Student: The target is an 8-oxo-dGTP diphosphatase from Actinomycetes: MSTSTQGAARAQIVAAFLRDGNRVLLCHRSPQRRWYPDVWDLPGGHVEPGECPGAALARELHEELGIKVVAPAGPPMQQIHADTFDMQIWLIESWTGAPVNVALDEHDAIAWFQENELGELRLAHDSYLAMFTEALAVR

The starting design is a 79-residue minibinder: EDIYERLFREAIADARSPPQVFAAALKLGRELRAYSNVFRAGPNIEAIYAFSDGTEAVITLFPDGRIEARRFPSDVRWR

The predicted pose of the binder on its target:
């Protein structure tokens, strides 16, 4: 007998802070996207049923950027909790391959940005500017 | 001068930073009703505009401000 606990159908999202030196890789969400169109975001996506967050992150990075990463084992660098989703963000400093924009229907740009460029970007979440600035200040 | 070189130059005329160039390039892609792919390629910024008739315009912005456009049939399709 079910008592319950279909939690709210909150999406579980993983994202990668890919850092190369003093730069982070961002993806510009296509203006046709239903959620957060036309803003710069971290690469990532939904955790699928039965999938652990680290595996989801590795899968999404391959699907969107064509790179391979070892699924992260440690805690996320940051979490965002919103009305309809929870997002876990991992720092990733090592991968195989060169990032390219593979998911052309999802993103219409990818680019590396340094700290002093971030303030000019329209970012997907209000907390990103502070979080990215702090992460890029750590050498 | 190639039409896409002129359009791109006009689009980025007031851009003073890479973020502003990206914003202008992406806006141009919407005005052209193209699928856009804009990225850094070494010291350059490249913008690829893929049109519904199967053609592409590939725009290269060099660090010195030169703009070159190439056009060719495109194999970019729905993914």
């Amino acid at each position: 007998m079910s008592t319950s606990t279909q939690g709210a159908a909150r999406a579980q999202i993983v994202a990668a802070f890919l850092r190369d030196g003093n730069r982070v890789l961002l993806c510009h969400r296509s203006p046709q996207r239903r959620w957060y169109p036309d803003v710069w975001d971290l690469p990532g996506g939904h955790v699928e049923p039965g999938e652990c967050p680290g595996a989801a992150l590795a899968r999404e990075l391959h699907e969107e950027l064509g790179i391979k990463v070892v699924a992260p084992a440690g805690p996320p660098m940051q979490q965002i909790h919103a009305d309809t989703f929870d997002m876990q963000i991992w720092l990733i400093e090592s991968w195989t391959g060169a990032p390219v924009n593979v998911a052309l229907d999802e993103h219409d740009a990818i680019a590396w940005f340094q700290e002093n460029e971030l303030g000019e970007l329209r970012l997907a979440h209000d907390s990103y500017l502070a979080m990215f600035t702090e992460a890029l200040a750590v050498r | 001068e190639d039409i896409y070189e002129r359009l791109f130059r006009e689009a980025i005329a007031d851009a003073r930073s890479p973020p502003q160039v990206f914003a202008a390039a992406l806006k141009l892609g919407r005005e052209l009703r193209a699928y856009s792919n804009v990225f850094r390629a070494g010291p350059n910024i490249e913008a690829i505009y893929a049109f519904s008739d199967g053609t592409e315009a590939v725009i290269t912005l060099f660090p010195d401000g030169r703009i070159e456009a190439r056009r060719f049939p495109s194999d970019v399709r729905w993914r």

How does it sit on the target?

Tutor: Every structure and outcome here is computed, with no experiment behind it. On the binder's second helix, P19 rests against target F113, E117, E120 and L121, F22 against W40, A109, A111 and F113, and L26 against H28, D108 and A109. Binder S17 and Q20 hydrogen-bond to target E120, and binder R30 pairs with target D38. The binder's first strand adds contacts through N37, V38 and R40. This design is our first baseline.

Student: Binder R30 lies against target P31 and forms a salt bridge with D38. Does the swap R30E strengthen or weaken the complex?

Tutor: It greatly weakens the predicted complex, and the candidate has no reliable placement. Reversing the charge probably turns attraction to D38 into repulsion.

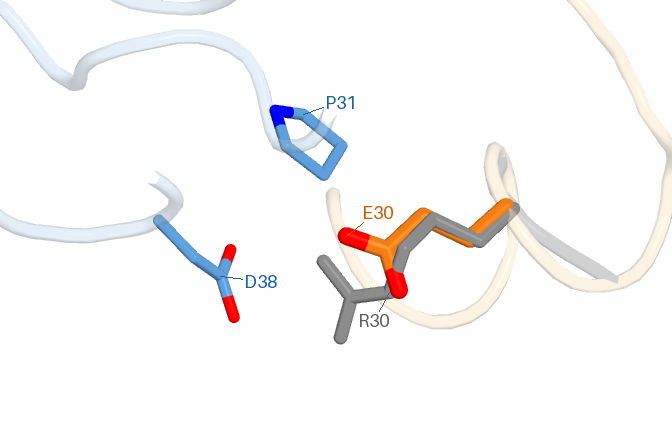
R30E is overlaid on the earlier pose, with the old side chain gray, the new one orange, and target P31 and D38 blue. Throughout, dashed lines are the polar contacts of just the one model drawn; the description keeps to bonds found in a majority of the models.

Student: R79, the binder's last residue, has no steady target contact. True or false: R79I would cost some binding.

Tutor: True, much of the predicted binding is lost, and the docking becomes uncertain. The contacts don't explain why.

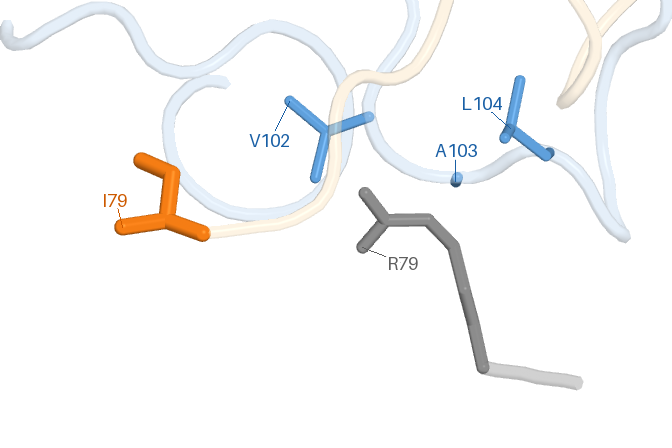
R79I is overlaid on the earlier pose near target V102, A103 and L104.

Student: Binder P19 nestles against target F113, E117, E120 and L121. How does P19R change binding?

Tutor: It sharply erodes predicted binding, leaving no trustworthy pose. A long, charged arginine probably cannot fit where the compact proline ring sits.

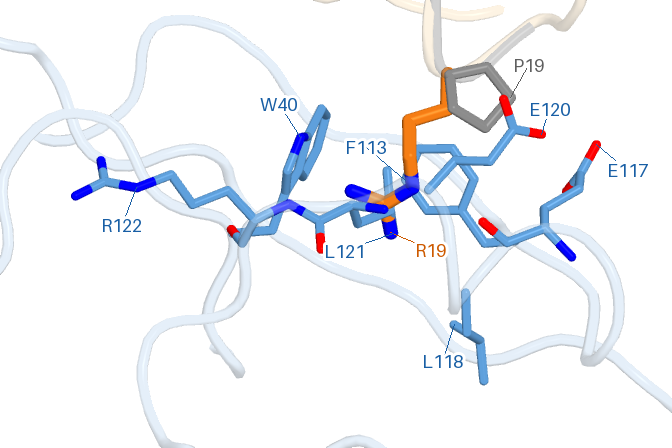
P19R is overlaid on the earlier pose, with target residues including F113, E117, E120 and L121.

Student: E46, on the binder's second strand, makes no lasting target contact. Does E46V undermine what the baseline does well?

Tutor: No, it is predicted to build on it, and this candidate becomes the baseline. Valine makes no lasting contact either, so any explanation is indirect. Its branched side chain suits strands and may steady the fold.

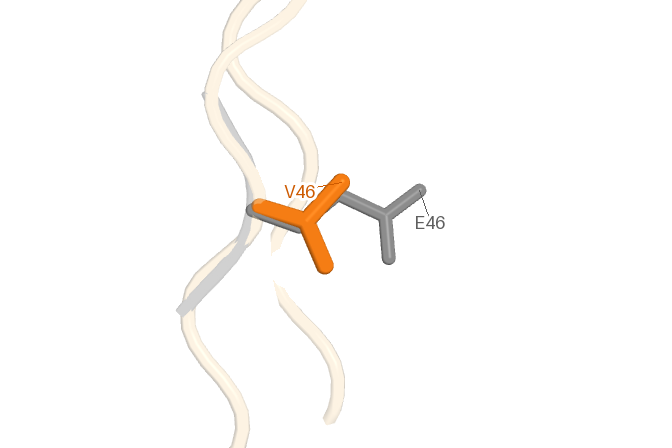
E46V is shown, with no target residue close enough to draw.

Student: E5, on the binder's first helix, also lacks a steady partner on the target. Is the complex stronger or weaker with E5A?

Tutor: Neither, by prediction, so the baseline keeps E5. Alanine likewise stays out of the interface, which may be why it matters so little.

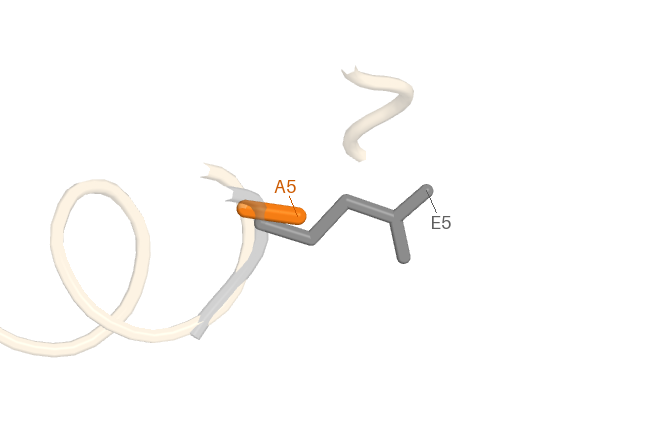
E5A is shown, with no target residue within drawing range.

Student: Binder L26 packs against target H28, D108 and A109. True or false: L26S would give up some binding.

Tutor: True, and the expected loss is large. The binder cannot be placed with confidence. Small, polar serine probably leaves leucine's space unfilled.

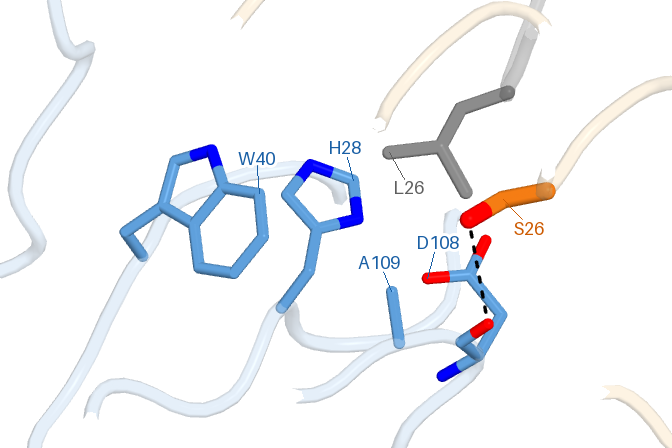
L26S is shown with target H28, W40, D108 and A109.

Student: What does L26F do at that same patch of H28, D108 and A109?

Tutor: It severely erodes modelled binding, again with no settled pose. Being hydrophobic is apparently not enough, and the rigid ring may be too bulky.

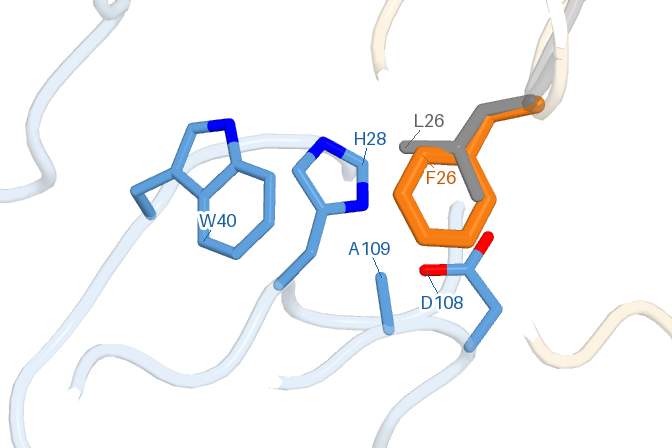
L26F is overlaid on the earlier pose beside target H28, W40, D108 and A109.

Student: Binder V38 forms backbone hydrogen bonds with the backbone of target D108 and I110. Does V38E undermine the baseline?

Tutor: Yes, badly, in the prediction, and no dependable arrangement emerges. Glutamate has the same backbone groups, but it favors strands less and may bring an unwelcome negative charge near D108.

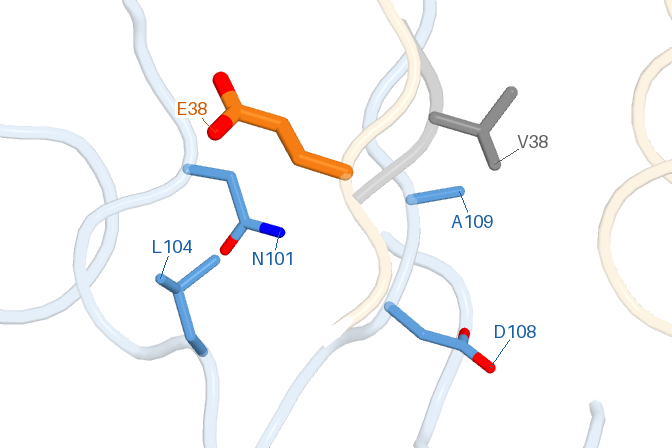
V38E is overlaid on the earlier pose beside target N101, L104, D108 and A109.

Student: Next on that strand, binder F39 only grazes target I110. Does F39L strengthen or weaken the complex?

Tutor: It weakens the modelled complex, so F39 stays. Leucine grazes I110 too, so the contacts don't account for the drop.

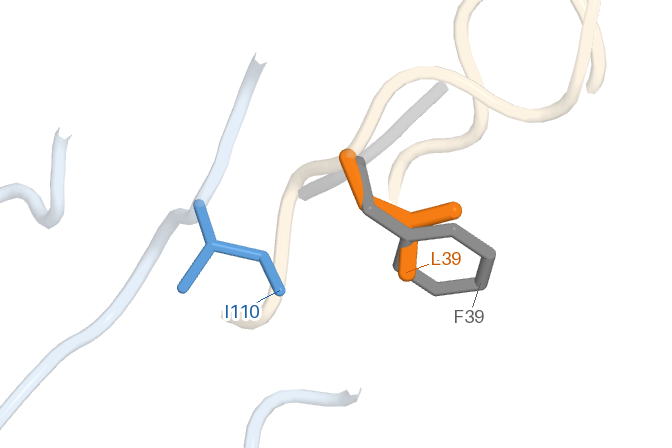
F39L is shown with target I110.

Student: Binder N37 hydrogen-bonds to target N101 and leans on N101 and L104. True or false: N37L would cost binding.

Tutor: True, predicted binding falls steeply, and the binder's position becomes unclear. Leucine is similar in size, but its side chain cannot hydrogen-bond, which probably matters here.

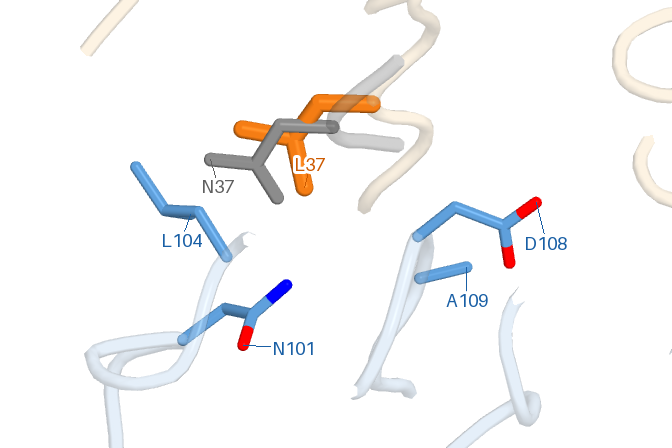
N37L is shown with target N101, L104, D108 and A109.

Student: Back at binder L26, against target H28, D108 and A109, how does L26T affect binding?

Tutor: It erodes computed binding heavily, with no convincing pose. Threonine is branched, but short and polar. Together with serine and phenylalanine, it suggests that this patch needs leucine's particular reach and nonpolar shape.

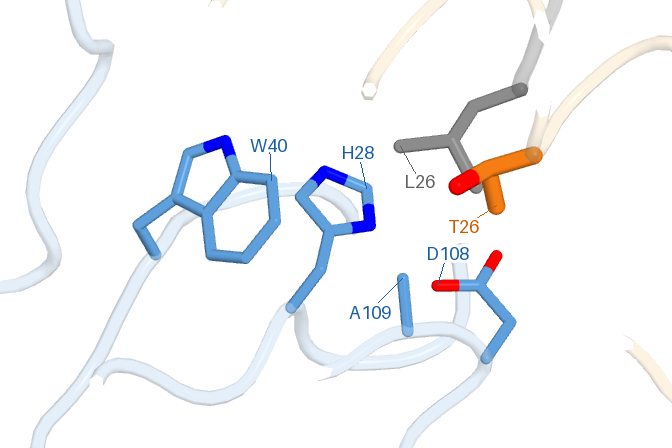
L26T is shown with target H28, W40, D108 and A109.

Student: Y35, on the binder's first strand, has no consistent target contact. Does Y35K undercut the baseline?

Tutor: No, it improves predicted binding, and the baseline now carries E46V/Y35K. The lysine forms a salt bridge with target D105, so a positive charge plausibly suits this acidic loop better than tyrosine does.

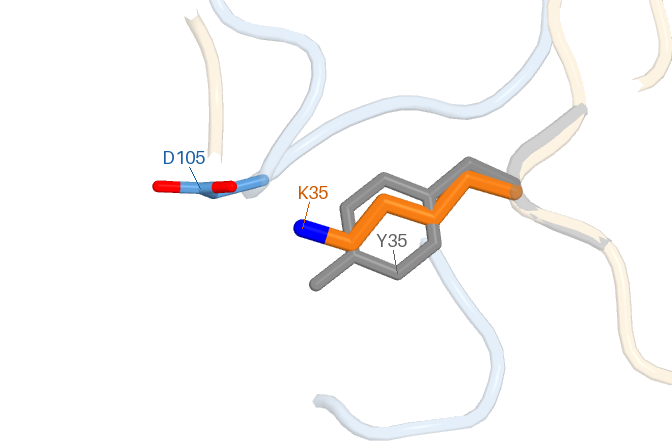
Y35K is shown with target D105.

Student: Binder N37 has that hydrogen bond to target N101 and touches L104. Does N37S make the complex stronger or weaker?

Tutor: Far weaker, as modelled, with no reliable docking. Serine can hydrogen-bond but may be too short to reach. Given the leucine result, asparagine seems to supply both the polarity and the length needed.

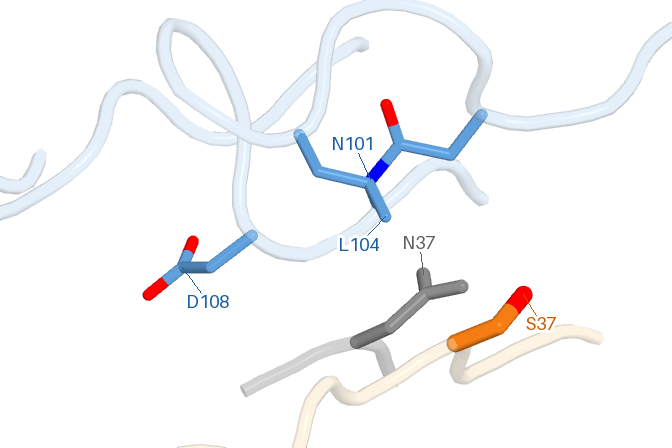
N37S is shown with target N101, L104 and D108.

Student: True or false: P19G, removing the binder's ring from target F113, E117, E120 and L121, would sacrifice binding.

Tutor: True, the predicted loss is severe, and the pose is in doubt. Glycine offers no side chain to pack and may loosen the helix. Since arginine also fares poorly, a compact, close fit looks important.

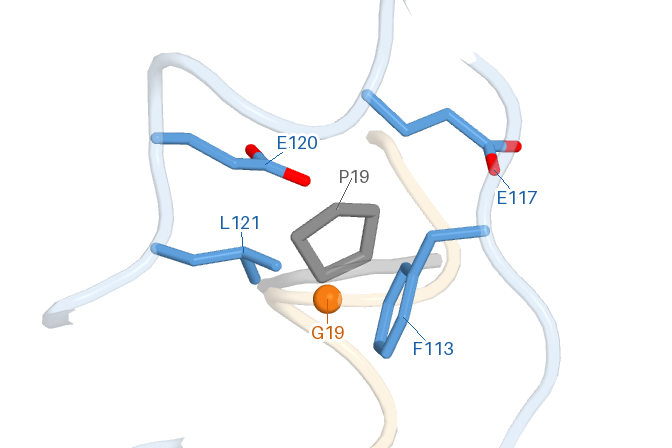
P19G is shown with target F113, E117, E120 and L121.

Student: Binder R40 hydrogen-bonds to the backbone of target W112 and forms a salt bridge with E117. Briefly, what does R40D do to binding?

Tutor: It boosts predicted binding, making E46V/Y35K/R40D the baseline. Aspartate gives up the salt bridge, still bonds to the W112 backbone, and packs against target A111 and W112. Elsewhere, binder P18, K35 and F39 gain packing on target E117, L104 and I110 respectively, while binder F22 loses target A109 and binder R30 loses target P31. The shorter side chain may let the strand settle closer.

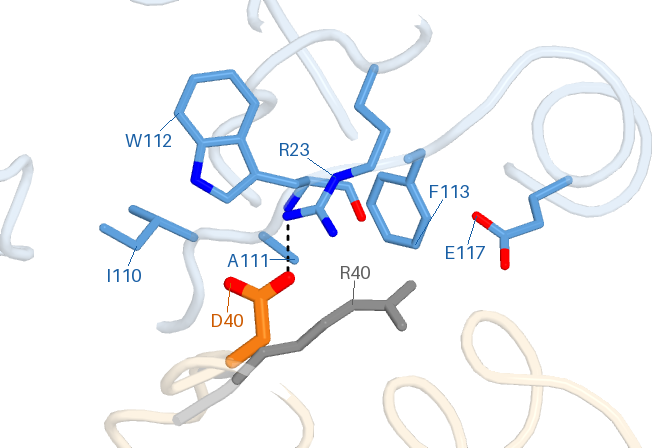
R40D is shown with target R23, I110, A111, W112, F113 and E117.

Student: Binder K35 now rests on target L104 and pairs with D105. Does K35R undermine the baseline?

Tutor: No, it keeps pace in the prediction, and K35 stays. Arginine only brushes L104 and lacks the salt bridge. That bridge therefore seems dispensable, and the earlier gain may come from general charge attraction or from removing tyrosine.

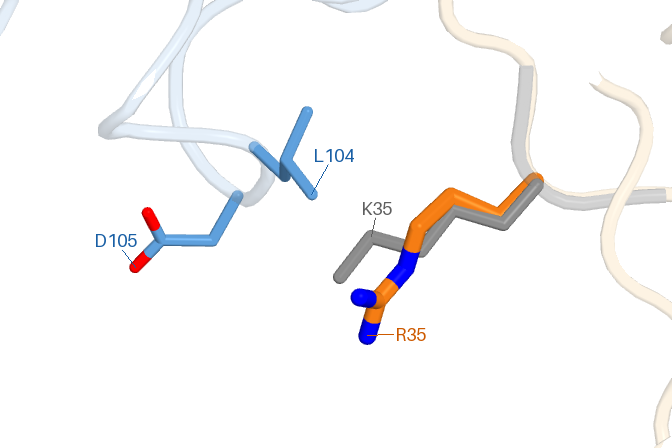
K35R is shown with target L104 and D105.

Student: Binder Q20 hydrogen-bonds to target E120. Does Q20K strengthen or weaken the complex?

Tutor: It is expected to do neither, so Q20 remains. Lysine makes only glancing contact with E120. Loose attraction between their charges may offset the lost hydrogen bond.

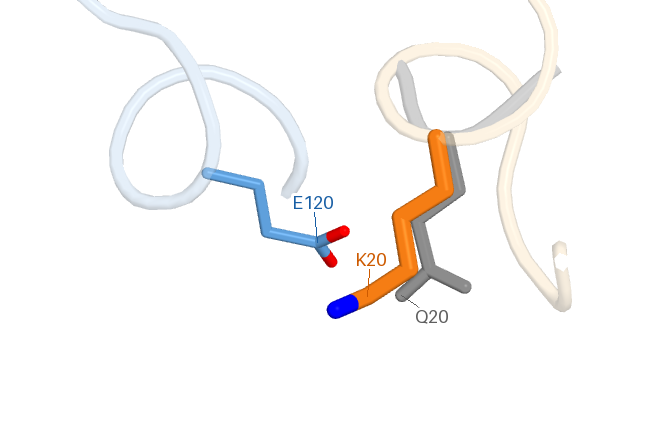
Q20K is shown with target E120.

Student: Which candidate ranks highest overall?

Tutor: The one carrying Y35K/R40D/E46V, which has a confidently modelled interface and far better predicted binding than the start. Its sequence is: EDIYERLFREAIADARSPPQVFAAALKLGRELRAKSNVFDAGPNIVAIYAFSDGTEAVITLFPDGRIEARRFPSDVRWR

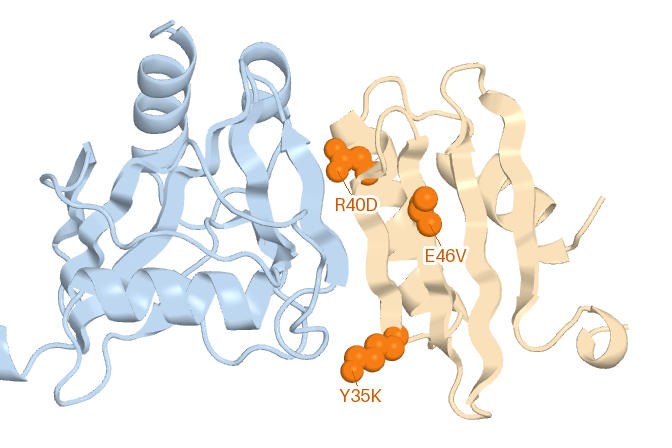
The final complex has the target in pale blue and the binder in pale orange, with the side chains of Y35K/R40D/E46V as orange spheres.

Student: What does this target want from a binder?

Tutor: The predictions favor a closely fitted helix beside a paired strand. On the binder's helix, they favor compact P19 against target F113 and L121, leucine at 26 against target H28, D108 and A109, and positive R30 opposite target D38. Binder F22 supplies aromatic packing, though no swap tests it.

On the binder's strand, they favor N37 bonding to target N101, V38 pairing with the target backbone, phenylalanine over leucine at 39, and short aspartate at 40 beside target W112. Lysine or arginine serves at binder position 35, and valine helps at 46, away from the interface.

They argue against negative charge at binder positions 30 and 38, and against changing size or polarity at 19, 26 and 37. They also favor keeping R79, a reminder that a residue with no steady target contact is not always free to change.